# Single replacements in a nanobody against a Weissella EIIB subunit

The starting design was a 124-residue nanobody (VHH) modelled against a strand and a helical face of the PTS transporter subunit EIIB from Weissella. All structures and outcomes here came from computational prediction, not from experiment.

Target sequence (possibly one domain of the protein): MMVVSLEQKQAEQVVQTVGSATNIKRVIHCVTRLRFYLVDPCKVDSPQLVAIDGVAGEAFNALLGQYQVVIGPGVHEVYEMVENVLQDATRESDAQPSTMGAWQRHQAVAARHKKNH

Starting design: QVQLQESGGGLVQAGGSLRLSCTVSGRISSNGALGWFRQAAGKGREFVAAMFWATGRTYHTDSVKGRFTISKDSAKNTMYLQMNSLKPEDTAVYYCAHSEGYLGGWRPEYVDNWGQGTQVTVSS

Backbone model:
Amino acid sequence: MMVVSLEQKQAEQVVQTVGSATNIKRVIHCVTRLRFYLVDPCKVDSPQLVAIDGVAGEAFNALLGQYQVVIGPGVHEVYEMVENVLQDATRESDAQPSTMGAWQRHQAVAARHKKNH
Amino acid sequence: QVQLQESGGGLVQAGGSLRLSCTVSGRISSNGALGWFRQAAGKGREFVAAMFWATGRTYHTDSVKGRFTISKDSAKNTMYLQMNSLKPEDTAVYYCAHSEGYLGGWRPEYVDNWGQGTQVTVSS
């Protein structure tokens, strides 16, 4: 049995509350914030997210398609735990991506190639 | 923009070893990850391994754990994939990849930049 850190529990709660691993295209962080690029931002449970211990706030940047979770100075440690949560989820669902997500992404790539050239 | 150039592919017998290199031109951000994907004939690209450049944290797909090691030489701005105990199932075109942030599901559709690919062929 592995001991789960407080940061690991916080990361699990944040990932679940932004729509779980399948709703996350990518995640980065900056000085105080986790920055999620989501498949569907409407899946975020905002009241539950801001209630998570260690979450100081949230914001959605519609221009970037980016959902921000304010953690504060310890964000790097939480971010590394988010990586762990997503890696574990990848192993569990690796072979069966969402059909909707796959279709949407293929269309976006094709549109970019046609319009950019 | 980040540009990637692979080398080191070739033909090797089963049980053998090969080291791939990926030289990076351009700046890799603090959220940048470099990694390897592979594509067997008739299949899609699949994740093999990745390393976050700033932290050195690494991830490997289960089928290569213990056999493949990803590493870097920061002075040369080069990433390596050491492939040991090669099996015919490892035969594929190997691609160096760059992404900003942790990619959901390590899906190749989220990769920001690709190298040209290098063929690895493992004979039985």
């Amino acid at each position: 049995m592995m001991v789960v850190s407080l940061e690991q529990k916080q990361a699990e709660q944040v990932v679940q509350t932004v729509g779980s691993a399948t709703n996350i295209k990518r995640v980065i962080h900056c000085v105080t914030r986790l920055r999620f690029y989501l498949v569907d931002p409407c899946k975020v449970d905002s009241p539950q997210l801001v209630a998570i211990d260690g979450v100081a706030g949230e914001a959605f940047n519609a221009l970037l398609g980016q959902y921000q979770v304010v953690i504060g100075p310890g964000v790097h440690e939480v971010y590394e735990m988010v990586e762990n949560v997503l890696q574990d989820a990848t192993r569990e669902s690796d072979a069966q991506p969402s059909t909707m997500g796959a279709w949407q992404r293929h269309q976006a790539v094709a549109a970019r190639h046609k319009k950019n050239h | 923009q980040v540009q990637l150039q692979e080398s080191g592919g070739g033909l090797v017998q089963a049980g053998g070893s090969l080291r791939l290199s990926c030289t990076v031109s351009g700046r890799i951000s603090s959220n940048g990850a470099l990694g390897w994907f592979r594509q067997a004939a008739g299949k899609g690209r699949e994740f093999v391994a990745a390393m976050f450049w700033a932290t050195g944290r690494t991830y490997h797909t289960d089928s290569v754990k213990g056999r493949f090691t990803i590493s870097k030489d920061s002075a040369k701005n080069t990433m390596y994939l050491q492939m040991n105990s090669l099996k015919p199932e490892d035969t594929a075109v190997y691609y160096c990849a760059h992404s900003e942030g942790y990619l959901g599901g390590w899906r190749p559709e989220y990769v920001d930049n690709w190298g040209q690919g290098t063929q690895v062929t493992v004979s039985s």

Residues were numbered sequentially along each chain, not by an antibody scheme. The binder's CDR3 lay along the target strand, where Gly104 and Tyr102 made backbone hydrogen bonds with target Lys25 and Val27. CDR1 touched the same strand at Ile28 and His29. CDR2 faced the helical residues Glu80, Glu83, Asn84 and Gln87, and framework Asp62 formed a salt bridge with target Arg91. Each mutant was made from, and compared with, the parent sequence, meaning the best design up to that point.

## 1. Arg57→Tyr

In the Arg57→Tyr mutant, the binder's predicted hold on the target was far weaker. In CDR2, Arg57 had formed salt bridges with target Glu80 and Glu83, packed against Glu80, and hydrogen-bonded to its backbone and to Asn84. The mutant could not be placed reliably, probably because a neutral ring could not complement this acidic patch.

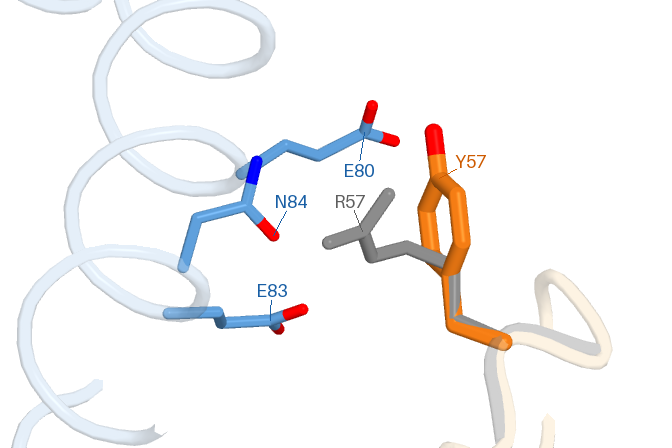
Arg57→Tyr laid onto the parent's pose, with the old side chain in gray, the new one in orange and target Glu80, Glu83 and Asn84 in blue. Dashes in these pictures mark polar contacts in a single prediction; only those that persist from model to model count as bonds in the text.

## 2. Ala54→Ser

In silico, the affinity of Ala54→Ser was on par with that of the parent sequence, which was retained. Neither residue at this CDR2 position made steady contact with the target, so the added hydroxyl apparently found no partner. Elsewhere, binder Lys65 no longer sat near the like-charged target Arg91, without evident benefit.

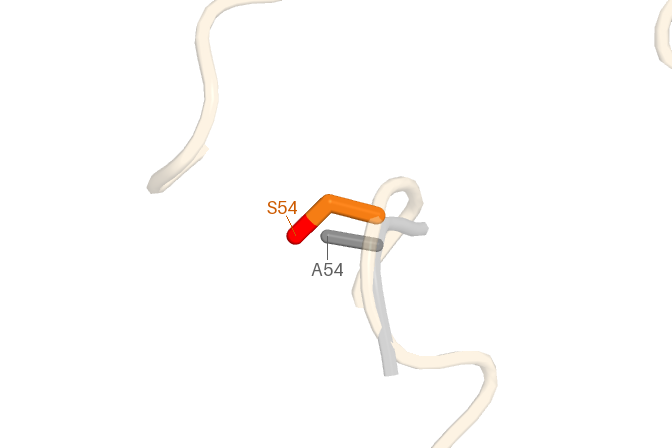
Ala54→Ser, with no target residue close enough to be drawn.

## 3. Tyr110→Gln

The Tyr110→Gln mutant was predicted to bind far less tightly than the parent sequence. In CDR3, Tyr110 had rested against target Lys25 while its backbone hydrogen-bonded to Arg26. No dependable binding arrangement emerged with glutamine, which perhaps could not match the broad surface that tyrosine offered the lysine.

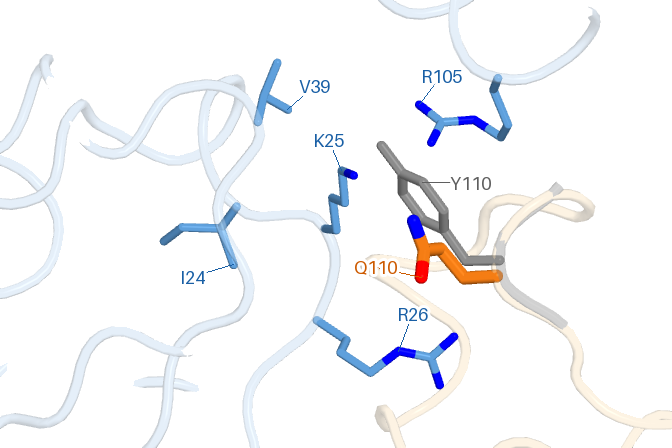
Tyr110→Gln laid onto the parent's pose, near target Lys25, Arg26 and Val39.

## 4. Leu103→Met

With the Leu103→Met replacement, computed affinity fell. Leu103, in CDR3, had packed against target Arg26, and the mutant's placement was uncertain. Methionine kept the hydrophobic character, but its longer, unbranched and more flexible chain may have fitted the arginine less snugly.

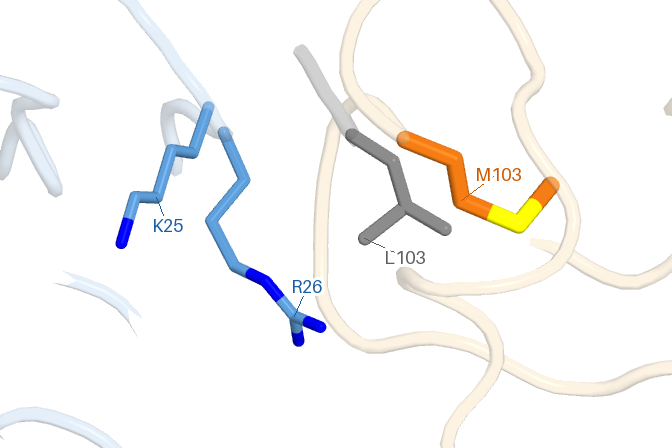
Leu103→Met beside target Lys25 and Arg26.

## 5. Tyr110→Glu

In the Tyr110→Glu mutant, the modelled hold on the target was much weaker. Glutamate might in principle have paired with target Lys25 or Arg26, the residues that tyrosine contacted, but no reliable complex was obtained. As with glutamine, something specific to tyrosine seemed to be missing, and a complementary charge did not make up for it.

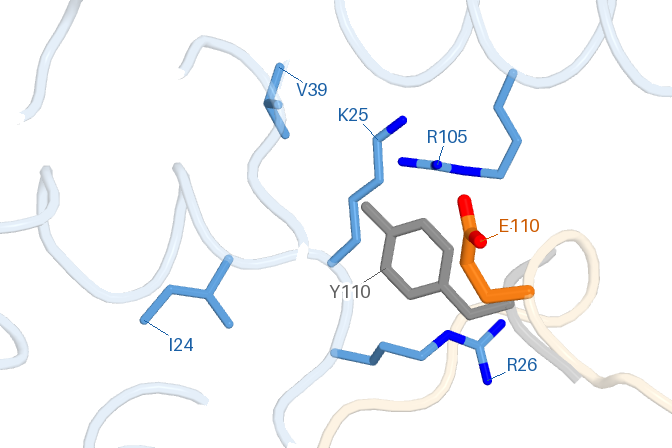
Tyr110→Glu laid onto the parent's pose, near target Lys25, Arg26 and Val39.

## 6. Trp106→Asn

In silico, the affinity of Trp106→Asn declined sharply relative to the parent sequence. Trp106, in CDR3, had hydrogen-bonded to target Gln87, and the mutant had no well-defined position on the target. Asparagine can also donate a hydrogen bond, but it may have lacked the reach, or the bulk to support the loop.

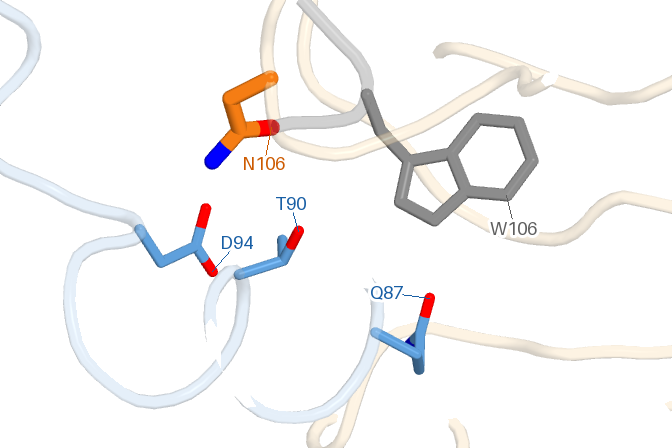
Trp106→Asn laid onto the parent's pose, near target Gln87, Thr90 and Asp94.

## 7. Tyr59→Phe

The Tyr59→Phe mutant was predicted to bind far more tightly and became the parent sequence. In CDR2, Tyr59 had packed against target Glu83 and Gln87 and hydrogen-bonded to Glu83. Phenylalanine kept both packing contacts and gave up the hydrogen bond. The ring therefore seemed to be the useful part. The hydroxyl may have cost more to strip of water than its bond repaid, since Glu83 was already paired with binder Arg57.

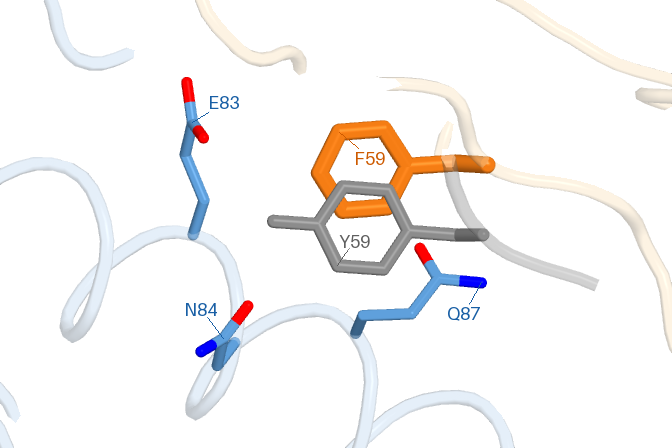
Tyr59→Phe beside target Glu83, Asn84 and Gln87.

## 8. Ser30→Ile

When Ser30→Ile was introduced into the Phe59 parent, predicted affinity fell steeply. Ser30, in CDR1, had made no steady target contact, yet the mutant could not be positioned with confidence. The contacts did not explain this result, although a bulkier, branched residue might have altered the loop carrying the neighbouring Asn31.

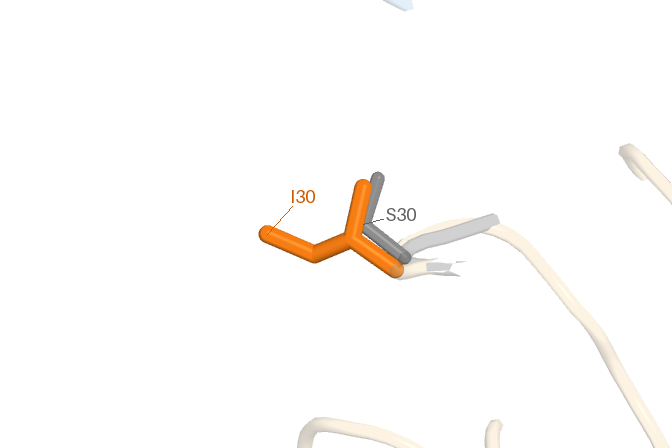
Ser30→Ile laid onto the parent's pose, with no target residue close enough to be drawn.

## 9. Leu103→Phe

In the Leu103→Phe mutant, the binder's expected hold was far weaker. Leucine had lain against target Arg26, whereas phenylalanine gave no trustworthy arrangement. Aromatic rings often stack on arginine, but this one may have been too large beside binder Tyr102 and Gly104, whose backbones bonded to the target strand.

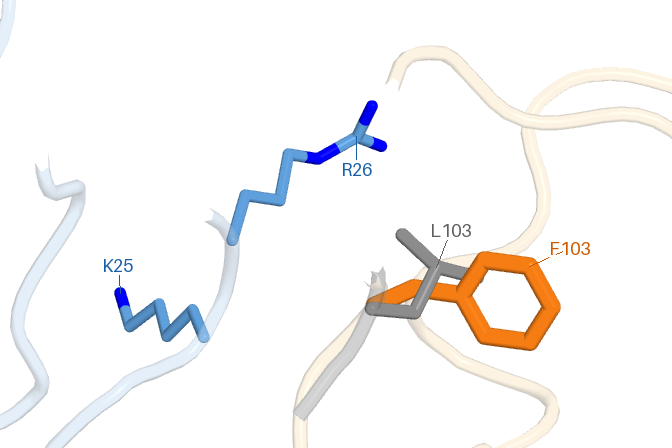
Leu103→Phe beside target Lys25 and Arg26.

## 10. Asn31→Ile

In silico, the affinity of Asn31→Ile dropped far below that of the parent sequence. In CDR1, Asn31 had packed against target Ile28 and hydrogen-bonded to the backbone of His29. The mutant's placement was unresolved. Isoleucine might have suited Ile28, but its side chain could not hydrogen-bond, which suggested that the polar link mattered.

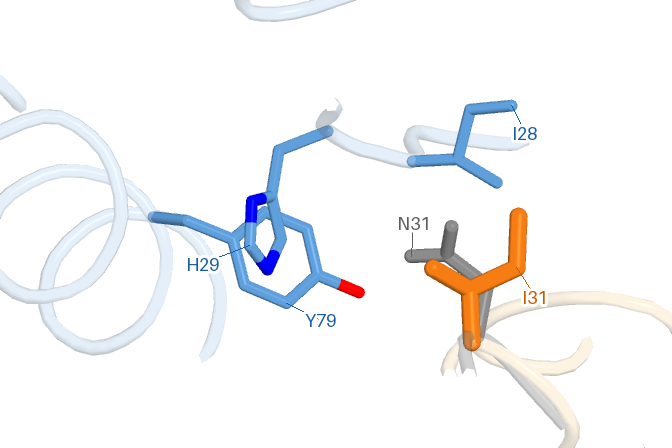
Asn31→Ile laid onto the parent's pose, near target Ile28, His29 and Tyr79.

## 11. Leu103→Glu

The Leu103→Glu mutant was predicted to bind much less tightly than the parent sequence. Replacing leucine's packing on target Arg26 with a potential salt bridge yielded no convincing complex. Arg26 already had an acidic partner in binder Asp112, and position 103 appeared to need a nonpolar side chain of suitable shape.

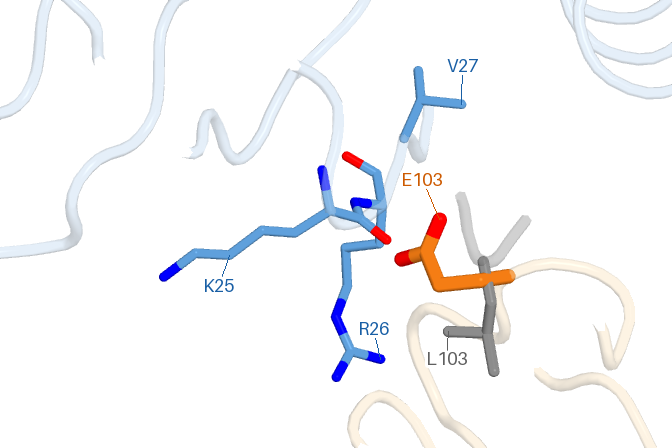
Leu103→Glu laid onto the parent's pose, near target Lys25, Arg26 and Val27.

## 12. Tyr102→Arg

With Tyr102→Arg, computed affinity fell heavily. Tyr102 had linked both parts of the site: its backbone paired with target Val27, it packed against Glu83, Leu86 and Gln87, and it hydrogen-bonded to the side chain and backbone of Gln87. The mutant could not be placed reliably. A flexible, charged chain probably could not fill the ring's place next to the hydrophobic Leu86.

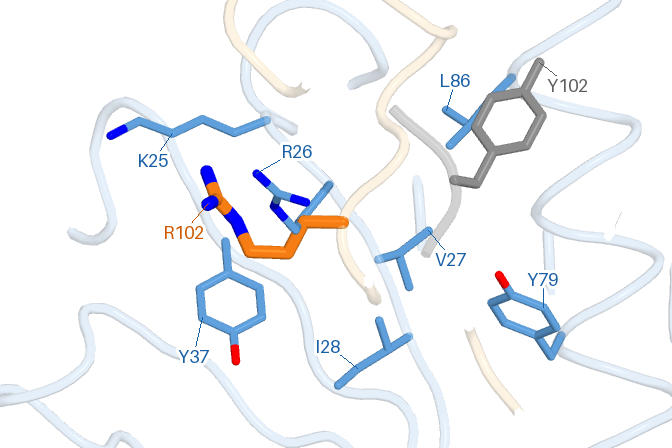
Tyr102→Arg laid onto the parent's pose, near target Arg26, Val27, Ile28, Tyr79 and Leu86.

## 13. Tyr110→Phe

In the Tyr110→Phe mutant, the predicted hold on the target was far weaker. Phenylalanine preserved both the packing on target Lys25 and the backbone hydrogen bond to Arg26, so the contacts did not account for the loss. Together with the glutamine and glutamate mutants, this suggested that position 110, unlike position 59, needed the whole tyrosine, hydroxyl included.

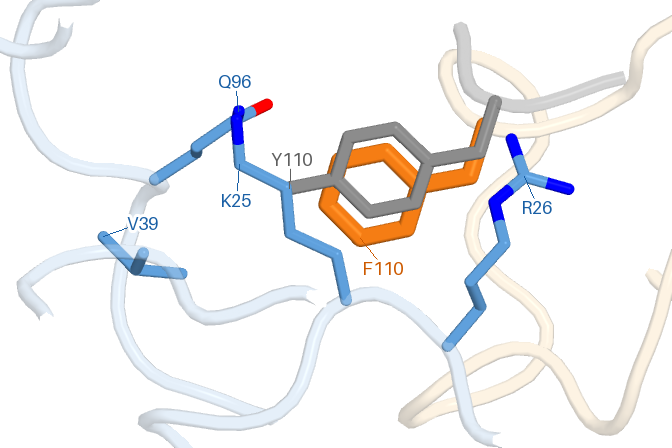
Tyr110→Phe beside target Lys25, Arg26, Val39 and Gln96.

## 14. Asp112→Asn

In silico, the affinity of Asp112→Asn declined greatly relative to the parent sequence. Asp112, in CDR3, had formed a salt bridge with target Arg26, and the mutant had no dependable binding geometry. Because asparagine is nearly the same size but neutral, the lost charge was the likely cause.

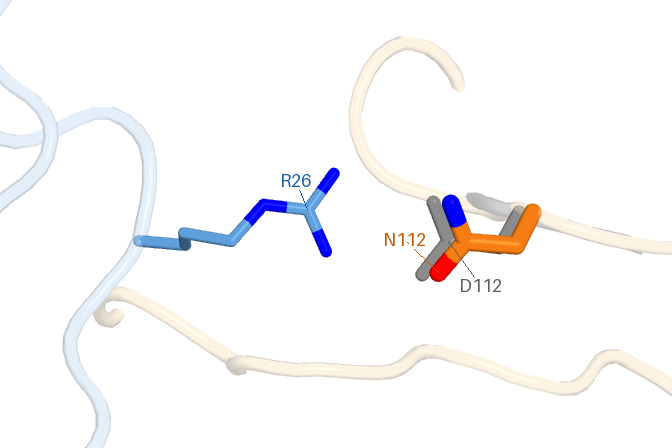
Asp112→Asn laid onto the parent's pose, near target Arg26.

## 15. Arg57→Asn

The Arg57→Asn mutant was predicted to bind far less tightly than the parent sequence. Short and neutral, asparagine could not reproduce arginine's salt bridges to target Glu80 and Glu83, and its complex remained ill-defined. As with tyrosine at this position, hydrogen-bonding capacity seemed no substitute for a long, positive side chain.

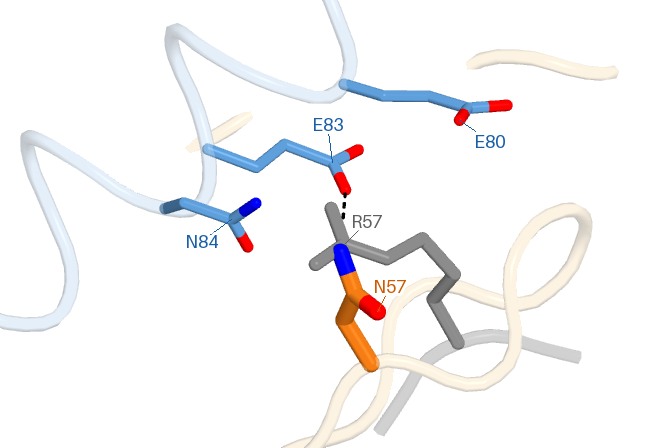
Arg57→Asn beside target Glu80, Glu83 and Asn84.

## 16. Leu103→Ile

With Leu103→Ile, predicted affinity rose, and the replacement was kept alongside Phe59. Isoleucine packed against target Arg26 just as leucine had, so the contacts alone did not explain the gain. Branching nearer the backbone may have favored an extended conformation along the target strand. Given the losses with methionine, phenylalanine and glutamate, the position appeared to prefer a compact, branched aliphatic residue.

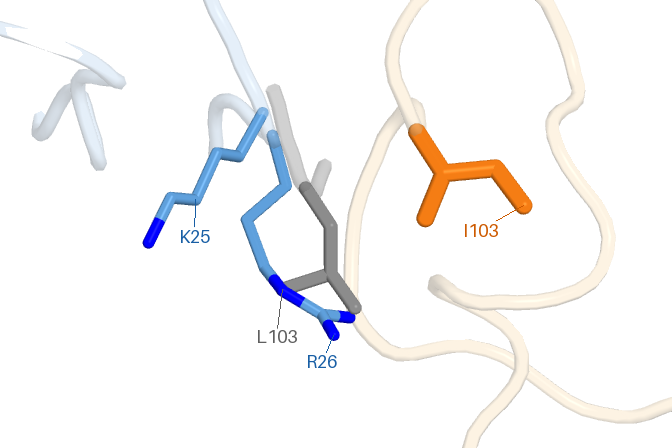
Leu103→Ile beside target Lys25 and Arg26.

## The resulting design

The best design carried Tyr59→Phe/Leu103→Ile. It had a confidently modelled interface and was predicted to bind far more tightly than the starting design.

Final sequence: QVQLQESGGGLVQAGGSLRLSCTVSGRISSNGALGWFRQAAGKGREFVAAMFWATGRTFHTDSVKGRFTISKDSAKNTMYLQMNSLKPEDTAVYYCAHSEGYIGGWRPEYVDNWGQGTQVTVSS

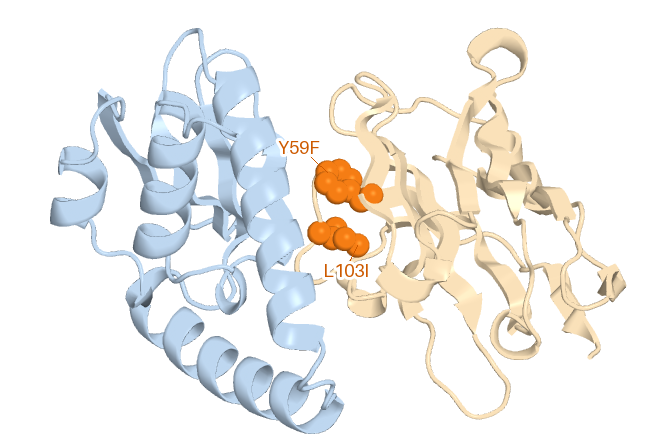
The final complex, with the target in pale blue, the binder in pale orange and the changed side chains, Phe59 and Ile103, as orange spheres.

## What the predictions favored for this target

On the helical face, the predictions favored arginine at binder position 57, opposite target Glu80 and Glu83, and phenylalanine at 59, against Glu83 and Gln87. Binder Tyr102 joined this face to the strand, and Trp106 added a hydrogen bond to Gln87.

Along the strand, they favored isoleucine at binder position 103 and aspartate at 112, both against target Arg26, an intact tyrosine at 110 against Lys25, and asparagine at 31 for the His29 backbone. Binder Phe52, Asp62, Glu100 and Gly104 also contacted the target but were never varied.

The predictions argued against neutralizing binder positions 57 or 112, and against trading the rings at 102, 106 or 110 for flexible polar or charged side chains. They also disfavored long, aromatic or acidic residues at 103 and isoleucine at 30 or 31. Removing a tyrosine hydroxyl was favored at 59 and strongly disfavored at 110, so even conservative replacements had to be judged site by site.